# Reading a nanobody interface with fimbrin, substitution by substitution

The target is a calponin-homology (CH) domain of Dictyostelium discoideum fimbrin: PIADADIVNWTNSKLSAAGKKQISGFKDSTISTGIPILDVIEAVRPGSVDPALVATSGSAEDNLLNAKLAVSTARKVGAVVFALPEDIVEVKPKMVLTLFASLWQVEM

The starting binder is a 119-residue nanobody (VHH): QWQLVESGGGLVQAGGSLRLSCTASGFILSNAELGWYRQTAGNEREWVAFIFLIIGSIYADSVKGRFTISRDNAKNTVYLQMNSLKPEDTAVYYCAAALVRRGEGEIYWGQGTPVTVSS

Here is the predicted structure of the unmutated complex.
Amino acid sequence: PIADADIVNWTNSKLSAAGKKQISGFKDSTISTGIPILDVIEAVRPGSVDPALVATSGSAEDNLLNAKLAVSTARKVGAVVFALPEDIVEVKPKMVLTLFASLWQVEM
Amino acid sequence: QWQLVESGGGLVQAGGSLRLSCTASGFILSNAELGWYRQTAGNEREWVAFIFLIIGSIYADSVKGRFTISRDNAKNTVYLQMNSLKPEDTAVYYCAAALVRRGEGEIYWGQGTPVTVSS
Repeated sequence: PIADADIVNWTNSKLSAAGKKQISGFKDSTISTGIPILDVIEAVRPGSVDPALVATSGSAEDNLLNAKLAVSTARKVGAVVFALPEDIVEVKPKMVLTLFASLWQVEM
Repeated sequence: QWQLVESGGGLVQAGGSLRLSCTASGFILSNAELGWYRQTAGNEREWVAFIFLIIGSIYADSVKGRFTISRDNAKNTVYLQMNSLKPEDTAVYYCAAALVRRGEGEIYWGQGTPVTVSS
């Protein structure tokens, strides 16, 4: 078995290396924006996320658009995705965890 | 056609053990991420355990330390070993597999295997 902390630490190593804000864990409310996930995808596969497509208003509508982009982009770079965009917006910790874990496996 | 078939459910007394199996046909489980879910009557299906391709497995807090997910790639099968069973574990257990194919991302579900834990 793998600990939640191992996945958090890997995630934050990708965010820090890219000069991005870290997450406090899989309950971190900033995850609802979809942006931390998009930032990790970009760190794993540079050039995969078009910044012009990333919405920054923080509105529920824009957050859901980012979450949909995150799921589709994660799949495009080879991640197996169980999480729904709604799981991201609602910050369902175990579904968010599976998404970050699957992105870690793409790097491997 | 792809298919997931669960087996191993049944009636067991509290404190007992069961091992559920989920065998895939039509695709190779070594290329899939796999999970076990469970559902009680009138409730949403809840996540129980998940096994990743490389980095290991994770568990819902309610089953951690009691349930173990594992895979046998040679048999194209994933298992859920359930120990120290409680009446609260009574549910229909479903296997799920997620694959990435070019142009497609799909989750496949088995038909479910009922587990009843009597007190």

Numbering runs sequentially along each chain and follows no antibody scheme. All structures and binding changes described here are computational predictions, not experimental observations.

The site on the target combines a loop carrying V80 and F82, a helical surface running from K94 to Q105, and the nearby I2 and M108. The binder meets F82 with F50 from CDR2 and with A98 and I107 from CDR3. Much of CDR2 lies against the helix, which binder E33 also reaches from CDR1.

Each candidate is made from and compared with the baseline, the best design so far. Substitutions are always in the binder.

## 1. I107→A

In CDR3, I107 rests against target F82. The prediction for I107→A: essentially no change in binding. Alanine still touches F82, which suggests that the rest of the isoleucine adds little. The starting design remains the baseline.

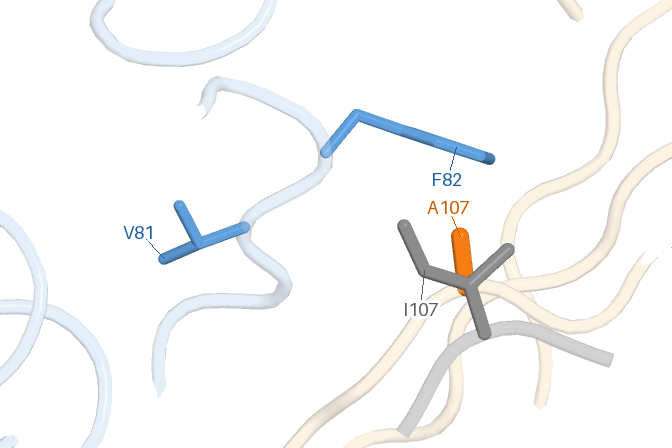
I107→A beside target V81 and F82, with the old side chain gray, the new one orange and target residues blue. Here and below, any dashes link polar atoms that lie close in one sampled model; some don't hold up in repeat predictions, and the text doesn't count them.

## 2. F52→Y

F52 in CDR2 lies against target T98 and A101. The F52→Y change is predicted to be about neutral for binding and is not kept.

Tyrosine hydrogen-bonds to target S102 and the T98 backbone, but binder E33 loses its bonds to target S102 and Q105. One set of polar contacts may simply replace another.

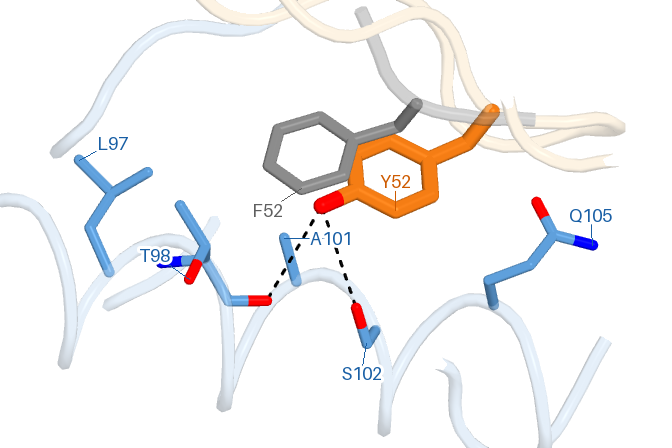
F52→Y with target T98, A101, S102 and Q105.

## 3. I58→T and A98→R

I58 in CDR2 touches target I2 and L97, while A98 in CDR3 touches target F82. I58→T with A98→R is a predicted loss for binding, so the baseline stands.

The candidate cannot be placed reliably on the target. Threonine offers less nonpolar surface and arginine may crowd F82, but their effects cannot be separated.

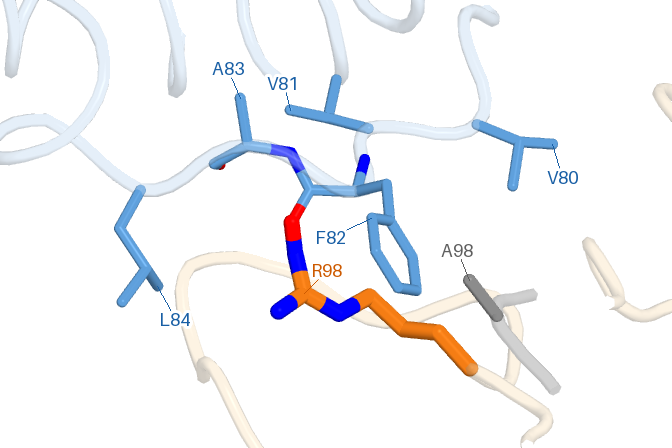
A98→R beside the target stretch from V80 to L84.

## 4. F52→L and A98→V

Two substitutions are made: F52→L, at the contact with target T98 and A101, and A98→V, beside target F82. The computed outcome for binding is a decline, and neither is kept.

The new geometry is uncertain. Losing a flat aromatic ring, adding a branched side chain or both could disturb the fit.

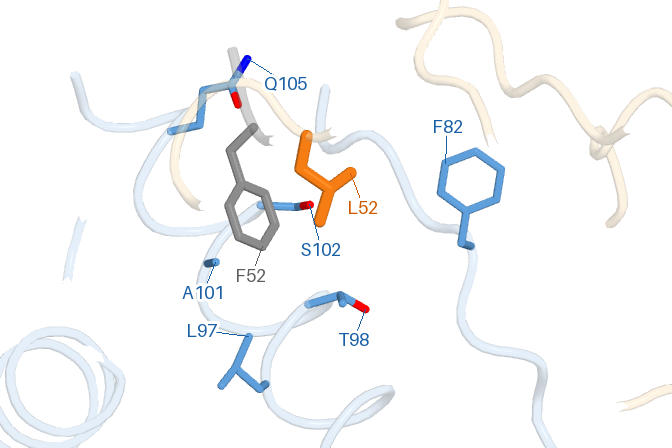
F52→L with target F82, T98 and A101.

## 5. E33→R

E33 in CDR1 touches target V80 and hydrogen-bonds to target S102 and Q105. With E33→R in place, the target is predicted to be engaged worse than by the baseline, which stays.

No dependable arrangement emerges. Arginine is longer, reverses the charge and donates hydrogen bonds where glutamate accepts them, any of which might matter.

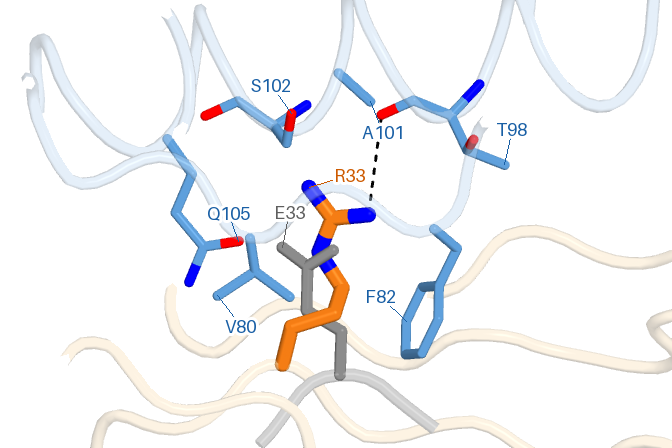
E33→R with target V80, F82, S102 and Q105.

## 6. E33→H

The same glutamate, partner to target S102 and Q105, now becomes histidine. The prediction for E33→H: a worse binder, which is set aside.

Its contacts are unresolved. Together with the arginine result, this suggests that the position prefers an acidic group or has little room for bulk.

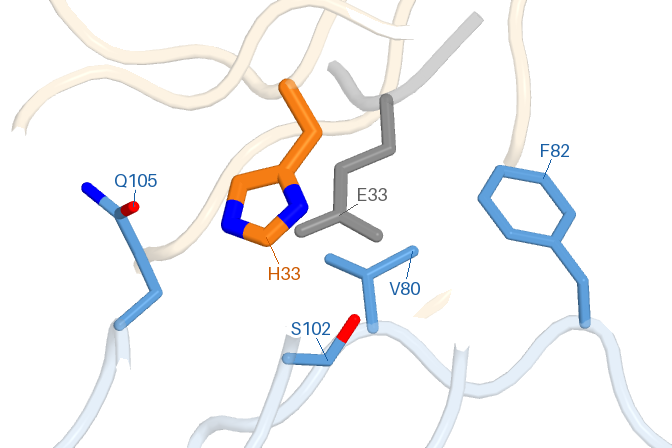
E33→H with target V80, F82, S102 and Q105.

## 7. I54→D and I55→Y

In CDR2, I54 and I55 both touch target Q105 and M108, and I55 also reaches target I2, A101 and W104. Combining I54→D with I55→Y is expected to hurt binding, so both isoleucines stay.

Without a trustworthy structure, two explanations remain plausible: aspartate brings charge to a largely nonpolar contact, and tyrosine may be too large.

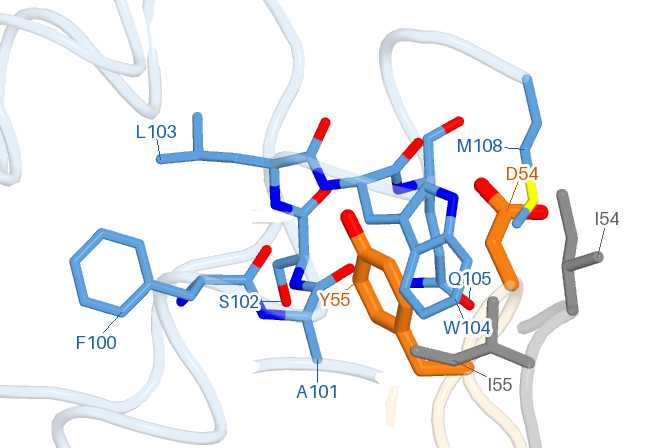
I54→D and I55→Y, laid onto the earlier design's pose, near target A101, W104, Q105 and M108.

## 8. S57→I and A98→T

S57 in CDR2 pairs its backbone with that of target I2, and A98 sits against target F82. S57→I with A98→T is a loss for modelled binding and is dropped.

How this candidate sits is unclear. Both new side chains branch close to the backbone, which might strain the local conformation or crowd a neighbor.

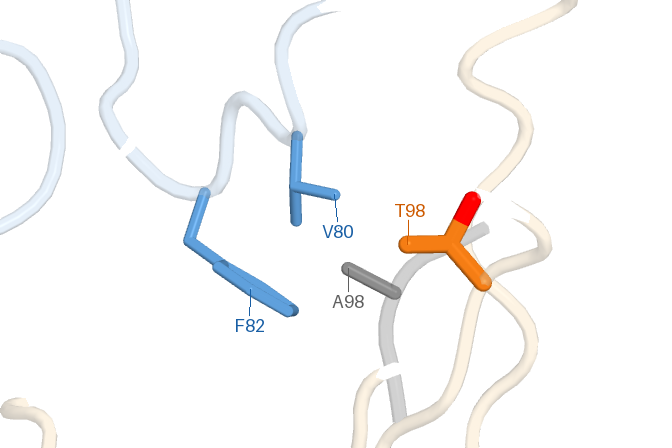
A98→T beside target V80 and F82.

## 9. F52→Y and I55→L

CDR2 receives F52→Y, next to target T98 and A101, and I55→L, in the patch around target I2, A101 and W104. The predicted outcome for binding is a decline, leaving the baseline unchanged.

No contacts can be assigned with confidence. Because F52→Y alone is about neutral, suspicion falls on leucine's different shape or on the combination.

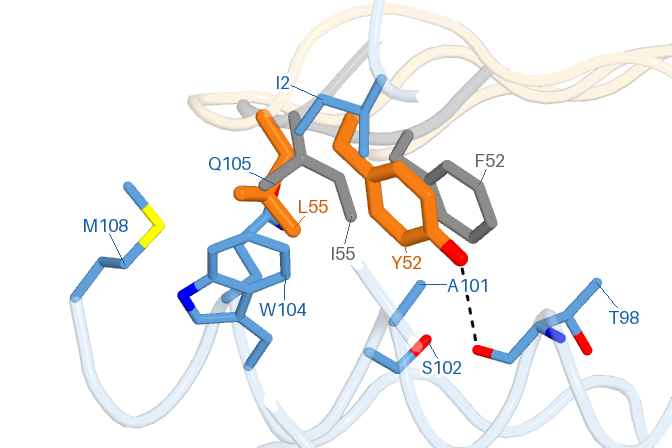
F52→Y and I55→L with target I2, T98, A101 and W104.

## 10. I55→W and A98→M

I55 lies among target I2, A101, W104, Q105 and M108, while A98 meets target F82. With I55→W and A98→M in place, the target is expected to be engaged worse than by the baseline. Neither is carried forward.

Both substitutions add bulk at existing contacts, so crowding is plausible, although the complex is too uncertain to show it.

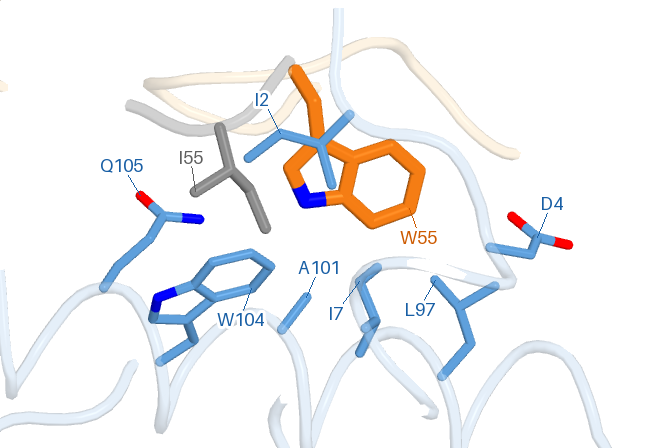
I55→W with target I2, I7, A101 and W104.

## 11. A98→I

Here the alanine against target F82 changes alone. The prediction for A98→I: a worse binder, so alanine stays.

There is again no reliable placement, but this result isolates the position. Arginine, valine, threonine and methionine here all appear in losing pairs, consistent with a space that suits only a small side chain.

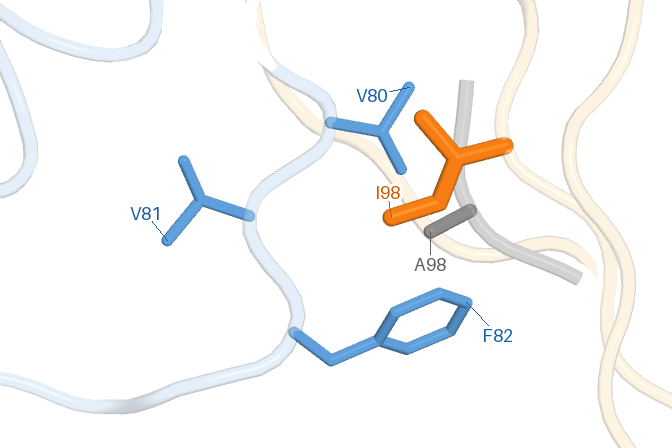
A98→I beside target V80, V81 and F82.

## 12. G56→H

G56 in CDR2 has no consistent contact with the target. The G56→H change is predicted to help binding greatly, and this candidate becomes the baseline.

Histidine hydrogen-bonds to target D4, and the binder shifts. Its I54 now pairs backbones with target I2, its F50 reaches target M95, and its F52 trades target A101 for F82. Binder E33 lets go of target V80 and S102. The gain probably reflects both a polar partner for the acidic D4 and the resettled interface.

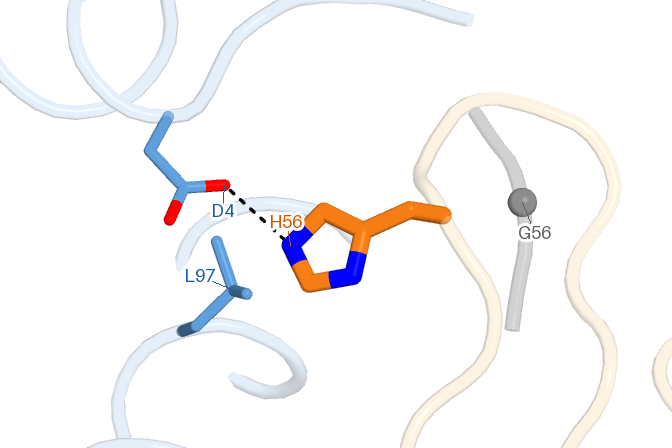
G56→H near target D4 and L97, with the old binder laid onto the new pose.

## 13. I54→V

Besides its backbone bond, I54 now rests against target I2 and Q105. I54→V is a large predicted loss for binding and is not kept.

Valine retains those contacts, but neighboring binder I55 loses target L97 and T98. Isoleucine's extra carbon may help seat the whole loop, so it pays to look beyond the substituted residue.

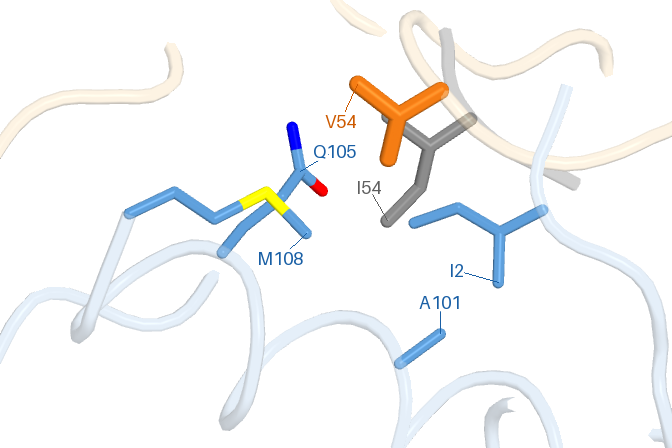
I54→V with target I2, A101, Q105 and M108.

## 14. F50→K and L53→Y

In CDR2, F50 lies against target F82 and M95, while L53 only grazes target Q105. The substitutions F50→K and L53→Y are made together. The computed outcome for binding is a steep decline, and the baseline holds.

The bound arrangement is unresolved. Placing charged lysine against two hydrophobic residues is a likely cost, though tyrosine may contribute.

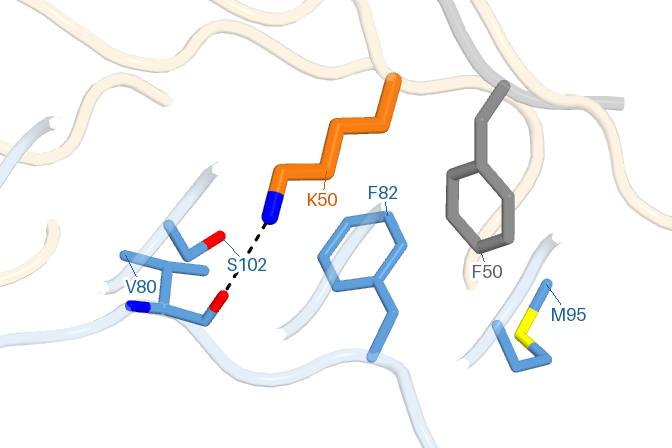
F50→K with target V80, F82 and M95.

## 15. F52→L

In this baseline, F52 touches target F82 and T98. With F52→L in place, predicted engagement of the target is far worse, so phenylalanine stays.

No reliable structure explains why. Since tyrosine is tolerated in the starting design, the position seems to need an aromatic ring, with hydrophobicity alone insufficient.

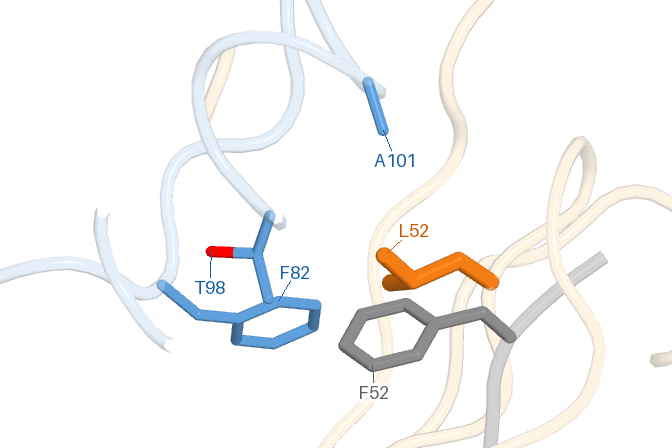
F52→L beside target F82, T98 and A101.

## 16. I28→T and R101→F

I28 in CDR1 makes no lasting target contact, and R101 in CDR3 just brushes target M108. The prediction for I28→T with R101→F: a better binder. Both enter the baseline.

Neither new residue holds a steady contact with the target, so the contacts do not explain the gain, and neither substitution can take the credit alone.

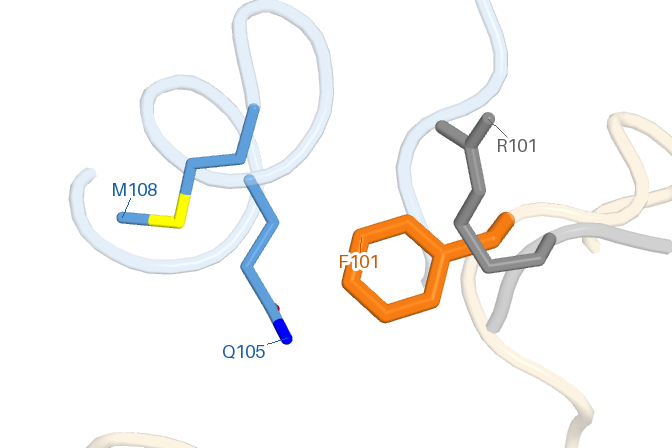
R101→F with target Q105 and M108.

## 17. E33→D and E106→Y

E33 now touches target F82 and hydrogen-bonds to target Q105, while E106 in CDR3 has no regular partner on the target. The combined E33→D and E106→Y change is predicted to help binding, and both are carried forward.

The shorter aspartate keeps F82 but loses the Q105 bond, and tyrosine makes no stable contact. Elsewhere, binder Y37 meets target F82, binder G103 pairs backbones with target G78, and binder E104 reaches target K76. The benefit may come indirectly from a better seated CDR3, through either substitution or both.

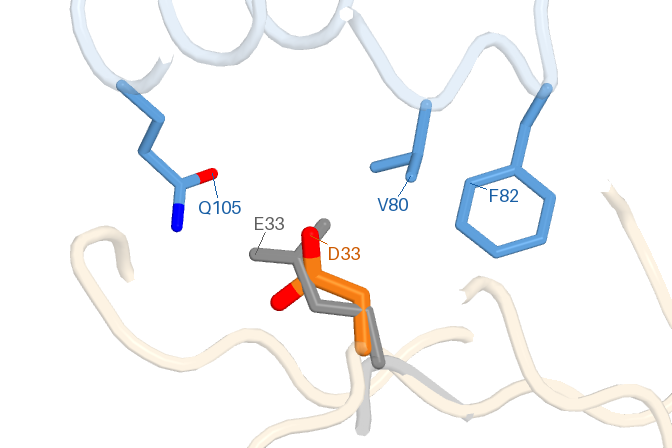
E33→D with target V80, F82 and Q105.

## 18. E104→Q

E104 in CDR3 leans on target K76. E104→Q is computed to be roughly binding-neutral, and the baseline keeps glutamate. The similarly shaped glutamine preserves the contact, suggesting that the negative charge matters little here despite the nearby lysine.

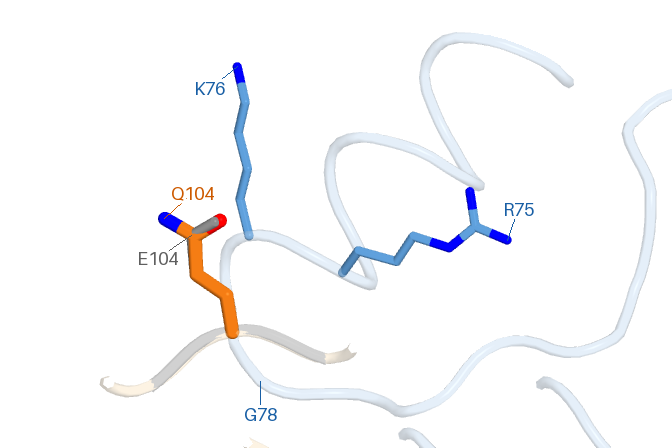
E104→Q beside target R75, K76 and G78.

## 19. I54→R

I54 pairs backbones with target I2 and nestles among target I2, A101, Q105 and M108. The substitution I54→R is made. The predicted outcome for binding is a sharp decline, and it is not kept.

Arginine preserves the backbone bond but loses A101, while binder I55 loses target I7. As with valine, a poorer fit at position 54 appears to unsettle its neighbor.

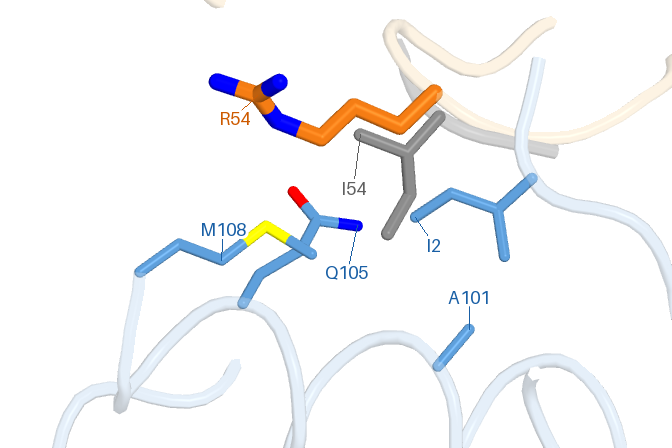
I54→R with target I2, A101, Q105 and M108.

## What this target wants from a binder

The best design overall is candidate 17, which carries I28→T, E33→D, G56→H, R101→F and E106→Y. It is predicted to bind far better than the start, with a confidently modelled interface.

Its sequence is: QWQLVESGGGLVQAGGSLRLSCTASGFTLSNADLGWYRQTAGNEREWVAFIFLIIHSIYADSVKGRFTISRDNAKNTVYLQMNSLKPEDTAVYYCAAALVFRGEGYIYWGQGTPVTVSS

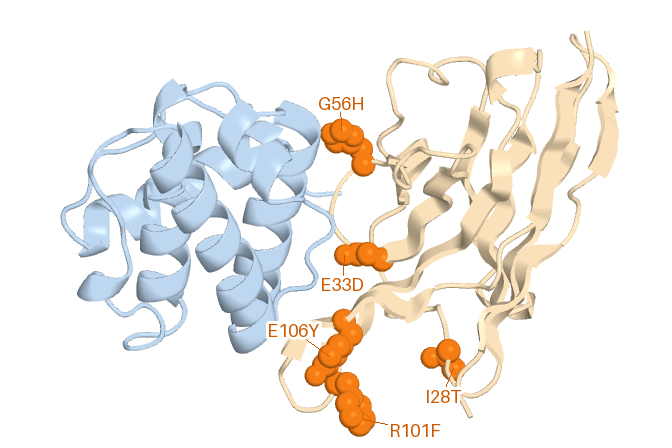
The whole final complex, with the target pale blue, the binder pale orange and side chains that differ from the start as orange spheres.

The predictions favor a close, largely aromatic enclosure for target F82, formed by binder Y37, F50 and F52 along with D33, A98 and I107. Position 52 does best with an aromatic ring, 98 with alanine and 33 with an acidic residue. Phenylalanine is the safer choice at 50, although its replacement is tested only in a pair.

In CDR2, they favor isoleucine at 54, against target I2, A101, Q105 and M108, and probably at 55, against target I7, L97, T98 and A101. Histidine at 56, within hydrogen-bonding reach of target D4, gives the clearest predicted gain from a single substitution.

Around this core, binder G103 and G105 pair backbones with target G78 and R75, and binder D61 forms a salt bridge with target K94, which also lies near the like-charged binder K64. These positions are untested. Binder positions 104 and 107 appear forgiving, accepting glutamine and alanine respectively.

The predictions argue against added bulk at binder position 98, leucine at 52, arginine or histidine at 33, and valine or arginine at 54. On the weaker evidence of paired substitutions, they also discourage lysine at 50, aspartate at 54, and leucine or large aromatics at 55.